# Exploring a minibinder's interface with a DUF1850 domain-containing protein

Target, a DUF1850 domain-containing protein: MHRQALRLVALFLICLPFAEAGEFPASAPASARLMVILEQGETLVAFTAPVGTRWCIQWNHSVAKFTVLDCYRNVAGVMQLERSHQPDFAAGLGHVEGRGEQVSDGHGGYWINAIHEPVPNNRYVLRVGSPAVNHQVVWPDGEHPAISLSDSAAGQRVTILLAEPHAIPRE

Starting binder, 83 residues: MLTKEEVMEILKRIAEIKSLGEAFKAFVELILALRDDPDMLDDAFDYAYENFPDPQWDLVHFVEKALQMGQTEKLDEYVKKLQ

In silico complex, binder last:
């Protein structure tokens, strides 16, 4: 909805010069976005995350000196937990038999793969840890640079939300 | 059922438990007892995040996430496995 001057022309035109065909102009819906929303409602950061995009929330377990990851995918507009990397003492807590495959990482931790668990309402609350914990959004396929949530929002509650793109109505 | 004073006393005891398994069990039992009291849950999680030592911090995060995922039955199953 909020594009450069080209968007302003397209929005105002509301497809008048483009409405000659019996078909609607090809809607290029804005990509779904992964949003991090502060408790007061302000968006801290937002990332394009179209269907198929993967991301992880990564942080450091300060005692075990272990990198924890919860990794998600946009599956048909639904945020699904796909895999999780956890230290040994937590691996049994995050794993339920018949959901995911537990695989040792060889360094005192486990991956739980193939989880396929939808996040209710495409959102959850993260209580952002200290700079030592360093909660980050990371992108294993490289769509965006990693960003630290702890650098700007340590100690705050945020909502992690997968927001669907808003399609321009053509009714 | 539980008063705020009772909840805070329980949380203080949990923070002192050295066994990670025992701390987890006690915390989950408390959180499940509070599941229908969202204000008390917020207070309990706030206290835990501020006052629990490492490695108990990951327990708080795991429990909170499982609750938000609607997976309280998983938490109950894990507590039973720790018996």
């Amino acid at each position: 909805m909020h594009r450069q001057a080209l968007r302003l022309v397209a929005l105002f035109l509301i497809c008048l010069p483009f409405a000659e065909a019996g078909e609607f102009p090809a809607s290029a819906p804005a990509s779904a976005r992964l949003m991090v929303i502060l408790e007061q409602g302000e968006t801290l950061v937002a990332f394009t995350a179209p269907v198929g995009t993967r991301w992880c929330i990564q942080w450091n377990h300060s005692v075990a000196k272990f990198t924890v990851l919860d990794c998600y995918r946009n599956v048909a507009g639904v945020m699904q937990l796909e895999r999780s990397h956890q230290p040994d003492f937590a691996a049994g807590l995050g794993h339920v038999e018949g959901r995911g495959e537990q695989v040792s990482d060889g360094h005192g931790g486990y991956w739980i793969n193939a989880i396929h668990e939808p996040v209710p309402n495409n959102r959850y609350v993260l209580r952002v840890g200290s700079p030592a914990v360093n909660h980050q959004v990371v992108w294993p396929d490289g769509e965006h640079p990693a960003i630290s949530l702890s650098d700007s929002a340590a100690g705050q509650r945020v909502t992690i939300l997968l927001a669907e793109p808003h399609a321009i109505p053509r009714e | 059922m539980l008063t705020k004073e009772e909840v805070m006393e329980i949380l203080k005891r949990i923070a002192e438990i050295k066994s990670l398994g025992e701390a987890f069990k006690a915390f989950v039992e408390l959180i499940l007892a509070l599941r229908d009291d969202p204000d008390m849950l917020d207070d309990a999680f706030d206290y835990a995040y501020e006052n629990f030592p490492d490695p108990q911090w990951d327990l708080v995060h795991f429990v909170e996430k499982a609750l938000q995922m609607g997976q309280t039955e998983k938490l109950d199953e894990y507590v039973k496995k720790l018996q």

The target's site combines strands (W59, D70, Y72, Y124 to R127, R157), loops (H61 to V63, V96, R99, E117, V119, H135) and the helical residues F89 and L93. The binder lays helix 4 across it, with helix 3 beside the target's R127 and helix 5 near its L93 and V96.

All structures and binding effects here are predicted by computation; none is measured in a laboratory. Each variant is made from, and compared with, the best design so far. Changes are always in the binder, and the residues they contact are the target's unless stated otherwise.

## Variant 1: D46W and K65V

D46 in helix 3 forms salt bridges with R127 and R157. K65 in helix 4 pairs with D70 and hydrogen-bonds to Y72. With both replaced, the variant is expected to be a weaker binder. No reliable pose emerges. Neither new side chain is charged, so lost charge pairing is a plausible cause, though the two effects cannot be separated.

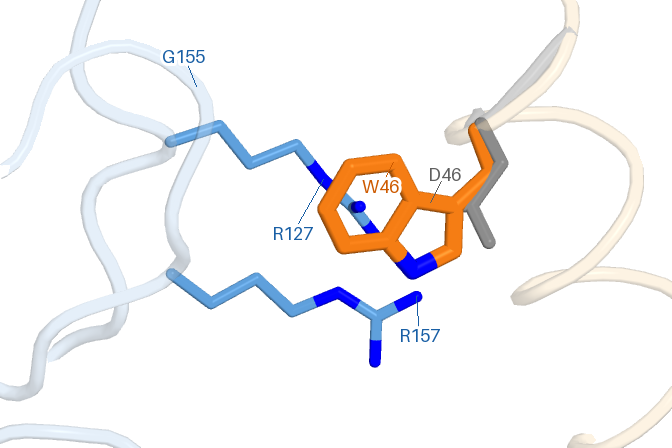
D46W near target R127 and R157, overlaid on the earlier design's pose, with the old side chain gray, the new one orange and target residues blue. Throughout, dashed lines are the polar contacts of just the one model drawn; the text counts only contacts that most of the models share.

## Variant 2: D42P and Y49M

Both positions lie in helix 3, where D42 pairs with R127 and Y49 rests against it. The modelled interaction gets weaker, and the binder's placement is uncertain. Proline may disturb the helix, while methionine lacks the flat ring that suits an arginine neighbor.

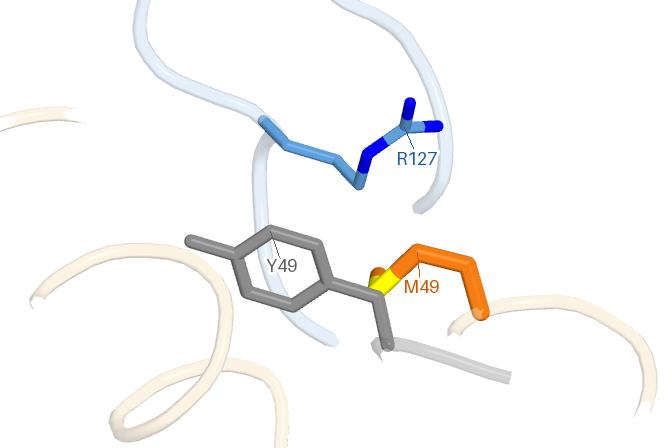
Y49M beside target R127.

## Variant 3: H61K and M69K

In helix 4, the binder's H61 lies against W59, and M69 against E117 and V119. This variant is inferior by the score. It has no dependable pose, but placing charges beside largely nonpolar partners may be costly.

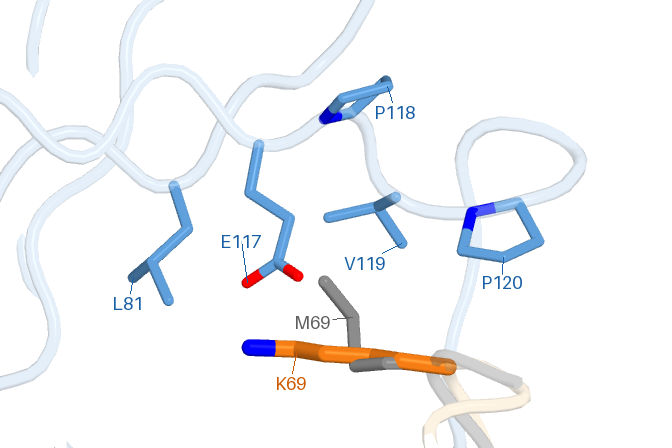
M69K, overlaid on the earlier design's pose, near target L81, E117 and V119.

## Variant 4: F62A

F62 in helix 4 touches L93 and G94. Trimming it to alanine leaves the score about level, and the starting design stays. The ring may contribute little here, although an uncertain pose limits that inference.

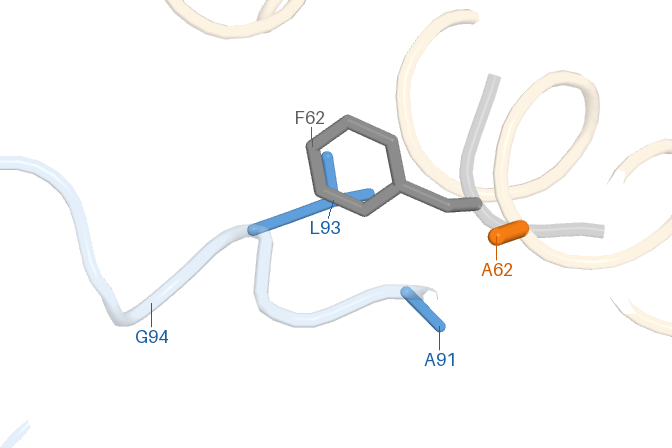
F62A near target L93 and G94.

## Variant 5: H61Q

The binder's H61, which contacts W59, becomes glutamine. The modelled interaction gets stronger, making this the best design so far. Q61 keeps the W59 contact and adds a hydrogen bond to H135. A flexible, neutral amide probably suits a spot that offers both an aromatic face and a polar partner. Elsewhere, the binder's P55 gains contact with V63, while M69 loses contact with E117.

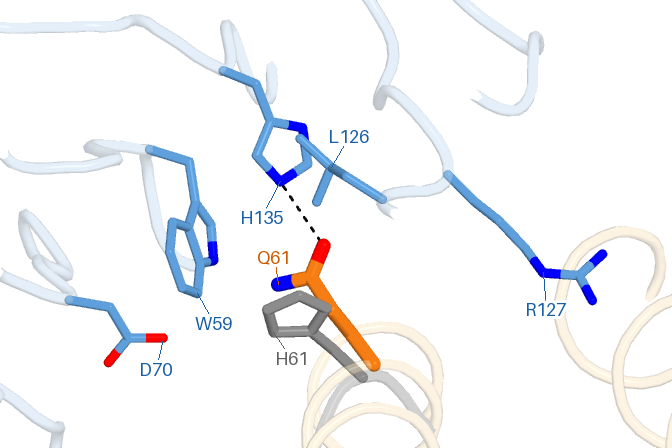
H61Q among target W59, D70 and H135.

## Variant 6: D58N

D58 in helix 4 touches the target's H61 and hydrogen-bonds to the side chain and backbone of S62. The variant is expected to bind about as well and is not kept. N58 loses the S62 bonds, but the binder's D54 gains one to S62 and Q61 gains one to W59, which may compensate.

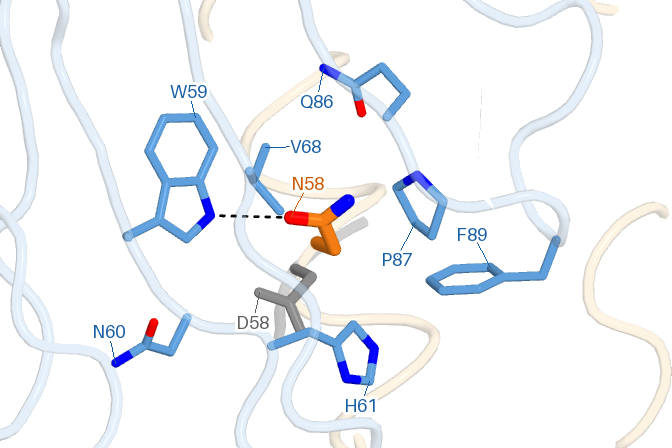
D58N near target W59, H61 and F89.

## Variant 7: A66E and Q71N

A66 in helix 4 has no steady partner, and Q71 in the following loop hydrogen-bonds to E117. The variant is superior by the score, so both changes join H61Q in the best design so far. E66 forms a salt bridge with R99, and the shorter N71 retains the E117 bond. The new charge pair is an appealing explanation, but neither change is tested alone, and the binder also gains contacts from M69 to E117 and from L82 to L93.

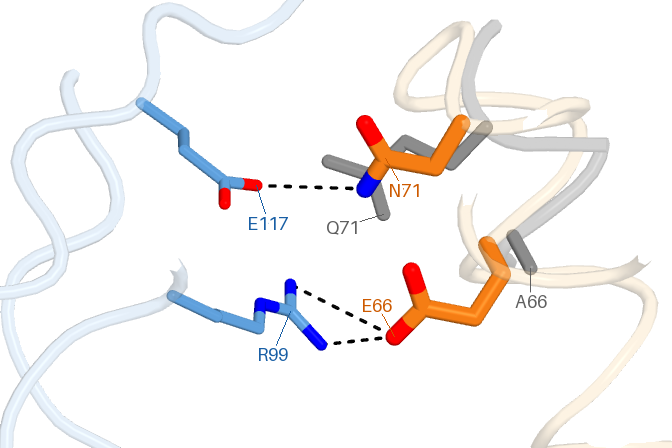
A66E and Q71N with target R99 and E117.

## Variant 8: D46W and K74M

D46 pairs with R127 and R157, while K74 in helix 5 lies against V96 and R99 and pairs with E117. The modelled interaction is essentially unchanged, and neither change is kept. W46 rests on R127, and M74 still touches V96 and R99. Either these salt bridges are dispensable, or a gain at one position offsets a loss at the other.

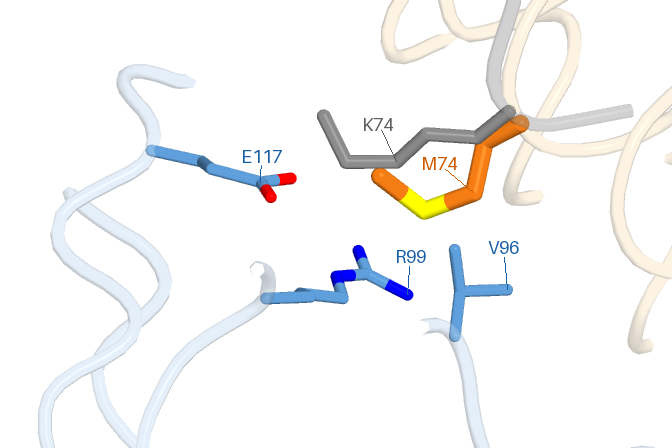
K74M near target V96, R99 and E117.

## Variant 9: L59I, Q68Y and Y78R

In helix 4, L59 grazes L93, and Q68 contacts Y124 and V125, hydrogen-bonding to the V125 backbone. Y78 in helix 5 covers L93, H95 and V96. The result is expected to be a much weaker binder. I59 reaches F89, but Y68 keeps only its packing against V125. R78 touches L93 and bonds to the G92 backbone, leaving H95 and V96 behind. Losing the strand hydrogen bond and the aromatic cover probably outweighs the gains.

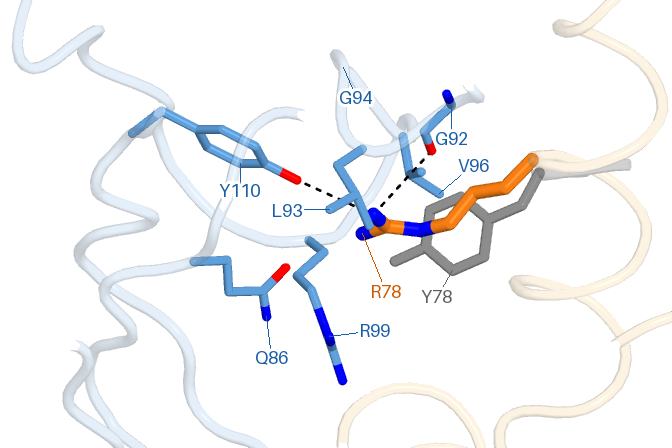
Y78R near target G92, L93 and V96.

## Variant 10: D46S, D58M and F62L

D46 pairs with R127 and R157, D58 hydrogen-bonds to the target's H61 and S62, and F62 now only brushes L93. By the score, the variant is inferior. S46 hardly reaches R127, M58 lies against the target's W59 and H61 without hydrogen bonds, and L62 remains marginal. Earlier changes at each position were tolerated, so the cost may come from accumulated polar losses.

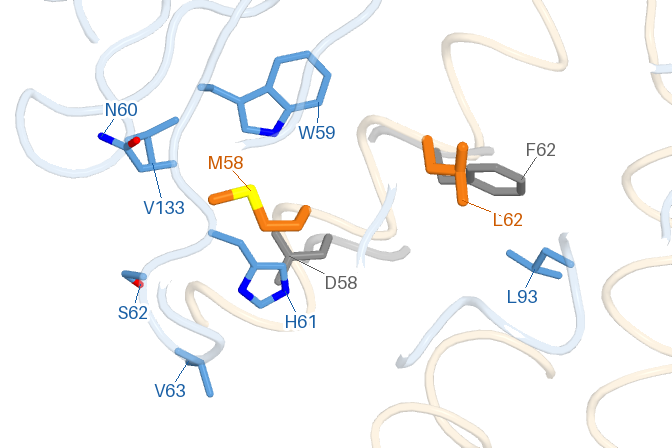
D58M and F62L near target W59, H61, S62 and L93.

## Variant 11: D46S, Q61F and E64L

D46 pairs with R127 and R157, Q61 sits against W59, and E64 in helix 4 only skims R127. The modelled interaction gets much weaker, with no trustworthy pose. Phenylalanine lacks the polar tip that seemed useful at 61, and two acids near R127 vanish together. Either could contribute.

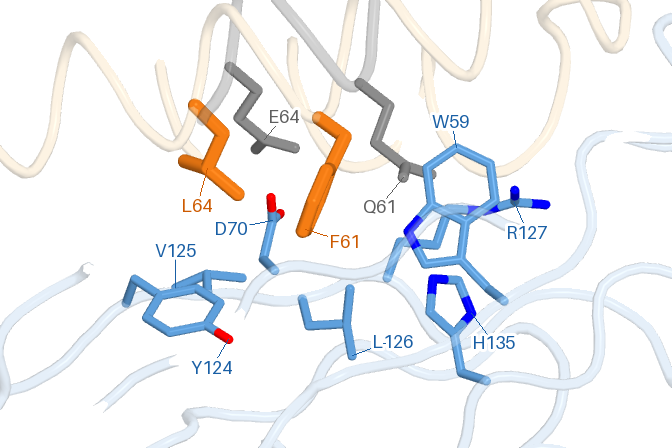
Q61F and E64L near target W59, R127 and H135.

## Variant 12: D46N, K65R and E66Q

The old residues all form salt bridges: D46 with R127 and R157, K65 with D70, and E66 with R99. K65 also contacts Y72 and Y124. A weaker binder is expected from this set. N46 makes only a hydrogen bond to R127, and Q66 scarcely meets R99. R65 keeps D70 and Y124 but loses the Y72 hydrogen bond. Similar side chains apparently preserve only part of the polar network.

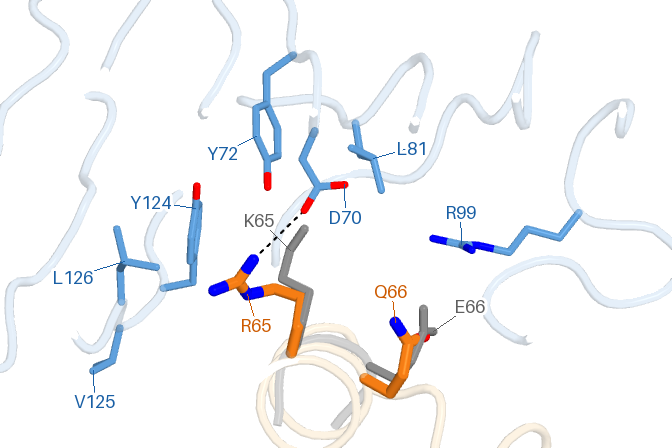
K65R and E66Q near target D70, Y72, R99 and Y124.

## Variant 13: E64W, E66L and L82T

E64 lightly touches R127, E66 pairs with R99, and L82 in helix 5 rests on L93. The variant is far inferior by the score, and its pose is unreliable. Leucine cannot pair with R99, threonine offers L93 less nonpolar surface, and tryptophan may be too bulky, but no single cause is established.

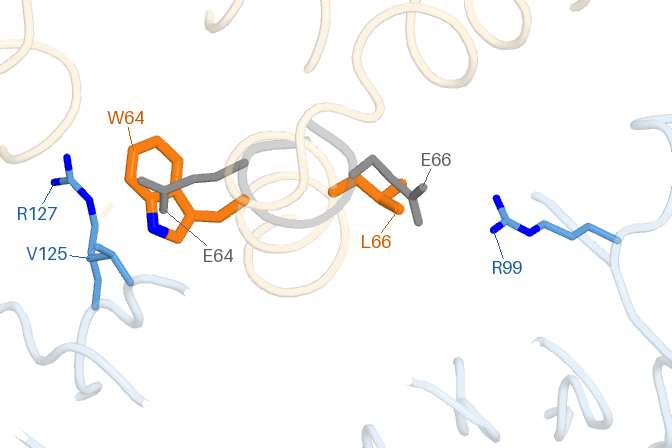
E64W and E66L near target R99, V125 and R127.

## Variant 14: Y49M and Q68P

Y49 lies against R127, and Q68 contacts Y124 and bonds to the V125 backbone. Here the modelled interaction gets much weaker. No clear pose is found. Proline cannot make that hydrogen bond and probably distorts helix 4, and Y49M may add to the loss.

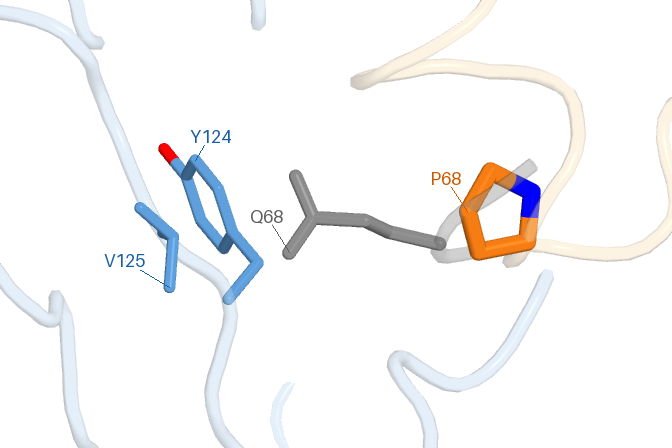
Q68P, overlaid on the earlier design's pose, beside target Y124 and V125.

## Variant 15: M69F

M69 nestles against L81, E117 and V119. With phenylalanine, the score is about the same, and methionine stays. F69 touches Y72, L81, V119, P120 and Y124, but the binder's K65 loses its hydrogen bond to Y72. The added packing may merely offset that loss.

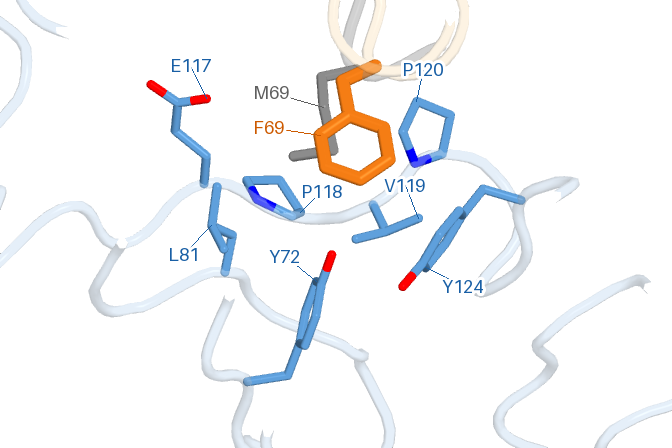
M69F among target Y72, L81, V119, P120 and Y124.

## Variant 16: K65Q and E77D

K65 pairs with D70, bonds to Y72 and touches Y124, while E77 in helix 5 rests on V96. This variant is expected to be a weaker binder. Q65 only grazes its neighbors, and the shorter D77 hardly reaches V96. Every variant replacing K65 has scored lower, suggesting that lysine fits well, though it is never changed alone.

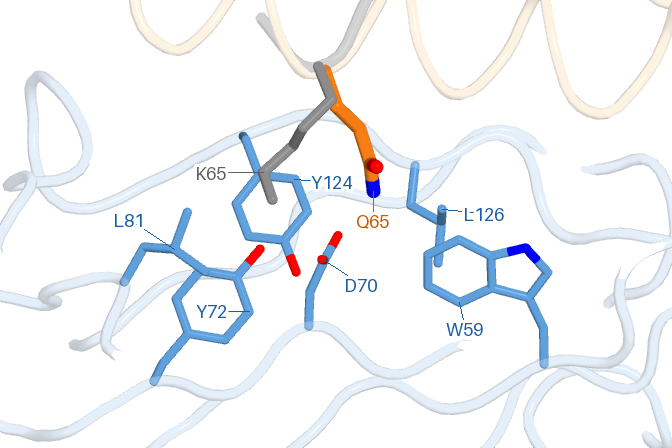
K65Q near target D70, Y72 and Y124.

## Variant 17: E50D, E64F and K74L

E50 in helix 3 has no steady partner, E64 skims R127, and K74 touches V96 and R99 while pairing with E117. The modelled interaction gets much stronger, and all three changes are kept. D50 forms a salt bridge with R127, F64 lies against V125, and L74 contacts V96 and R99 without bringing a positive charge near the arginine. The binder's F62 also gains contact with F89.

Better-placed charge and nonpolar packing probably work together. Variants with L64 or W64 fared badly, and the one with M74 was level, so hydrophobicity alone does not explain the gain.

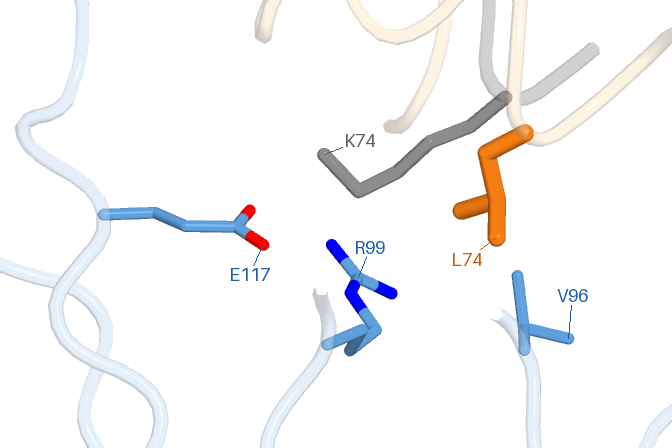
K74L near target V96, R99 and E117.

## The resulting design

Variant 17 is the best overall, carrying E50D, H61Q, E64F, A66E, Q71N and K74L. It is expected to be a much stronger binder than the start, and its interface is predicted with confidence.

Final binder: MLTKEEVMEILKRIAEIKSLGEAFKAFVELILALRDDPDMLDDAFDYAYDNFPDPQWDLVQFVFKELQMGNTELLDEYVKKLQ

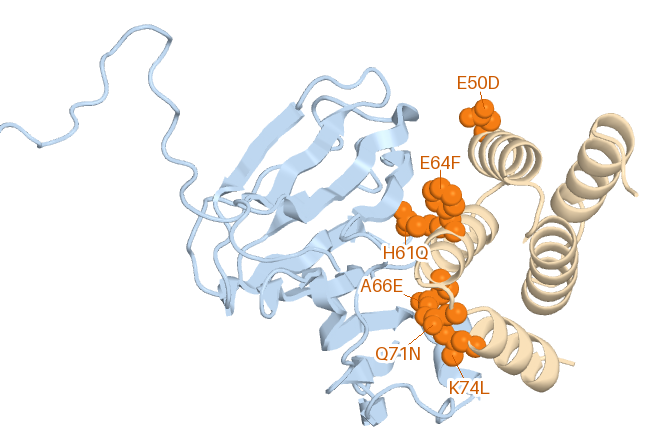
The final complex, with the target pale blue, the binder pale orange and side chains that differ from the start as orange spheres.

## What this target wants

The predictions favor an interface centered on the binder's helix 4. Q61, the only improvement isolated as a single change, supplies a neutral amide for W59 and H135. Lysine at 65 serves D70 and Y72, glutamate at 66 meets R99, and glutamine at 68 bonds to the V125 backbone. Phenylalanine at 64 covers V125, and methionine or phenylalanine suits 69, beside L81 and V119.

On one flank, the favored design sets acids against arginines: binder D42 and D46 pair with R157, and D50 with R127, which Y49 also touches. On the other, N71 bonds to E117, while L74, Y78 and L82 offer nonpolar surface to V96 and L93. Binder positions 58 and 62 appear more forgiving.

The predictions disfavor prolines in the contacting helices, lysines at 61 and 69, replacing K65 or Q68, and removing several polar contacts at once. These cautions come from combined changes, so each individual residue's share remains uncertain.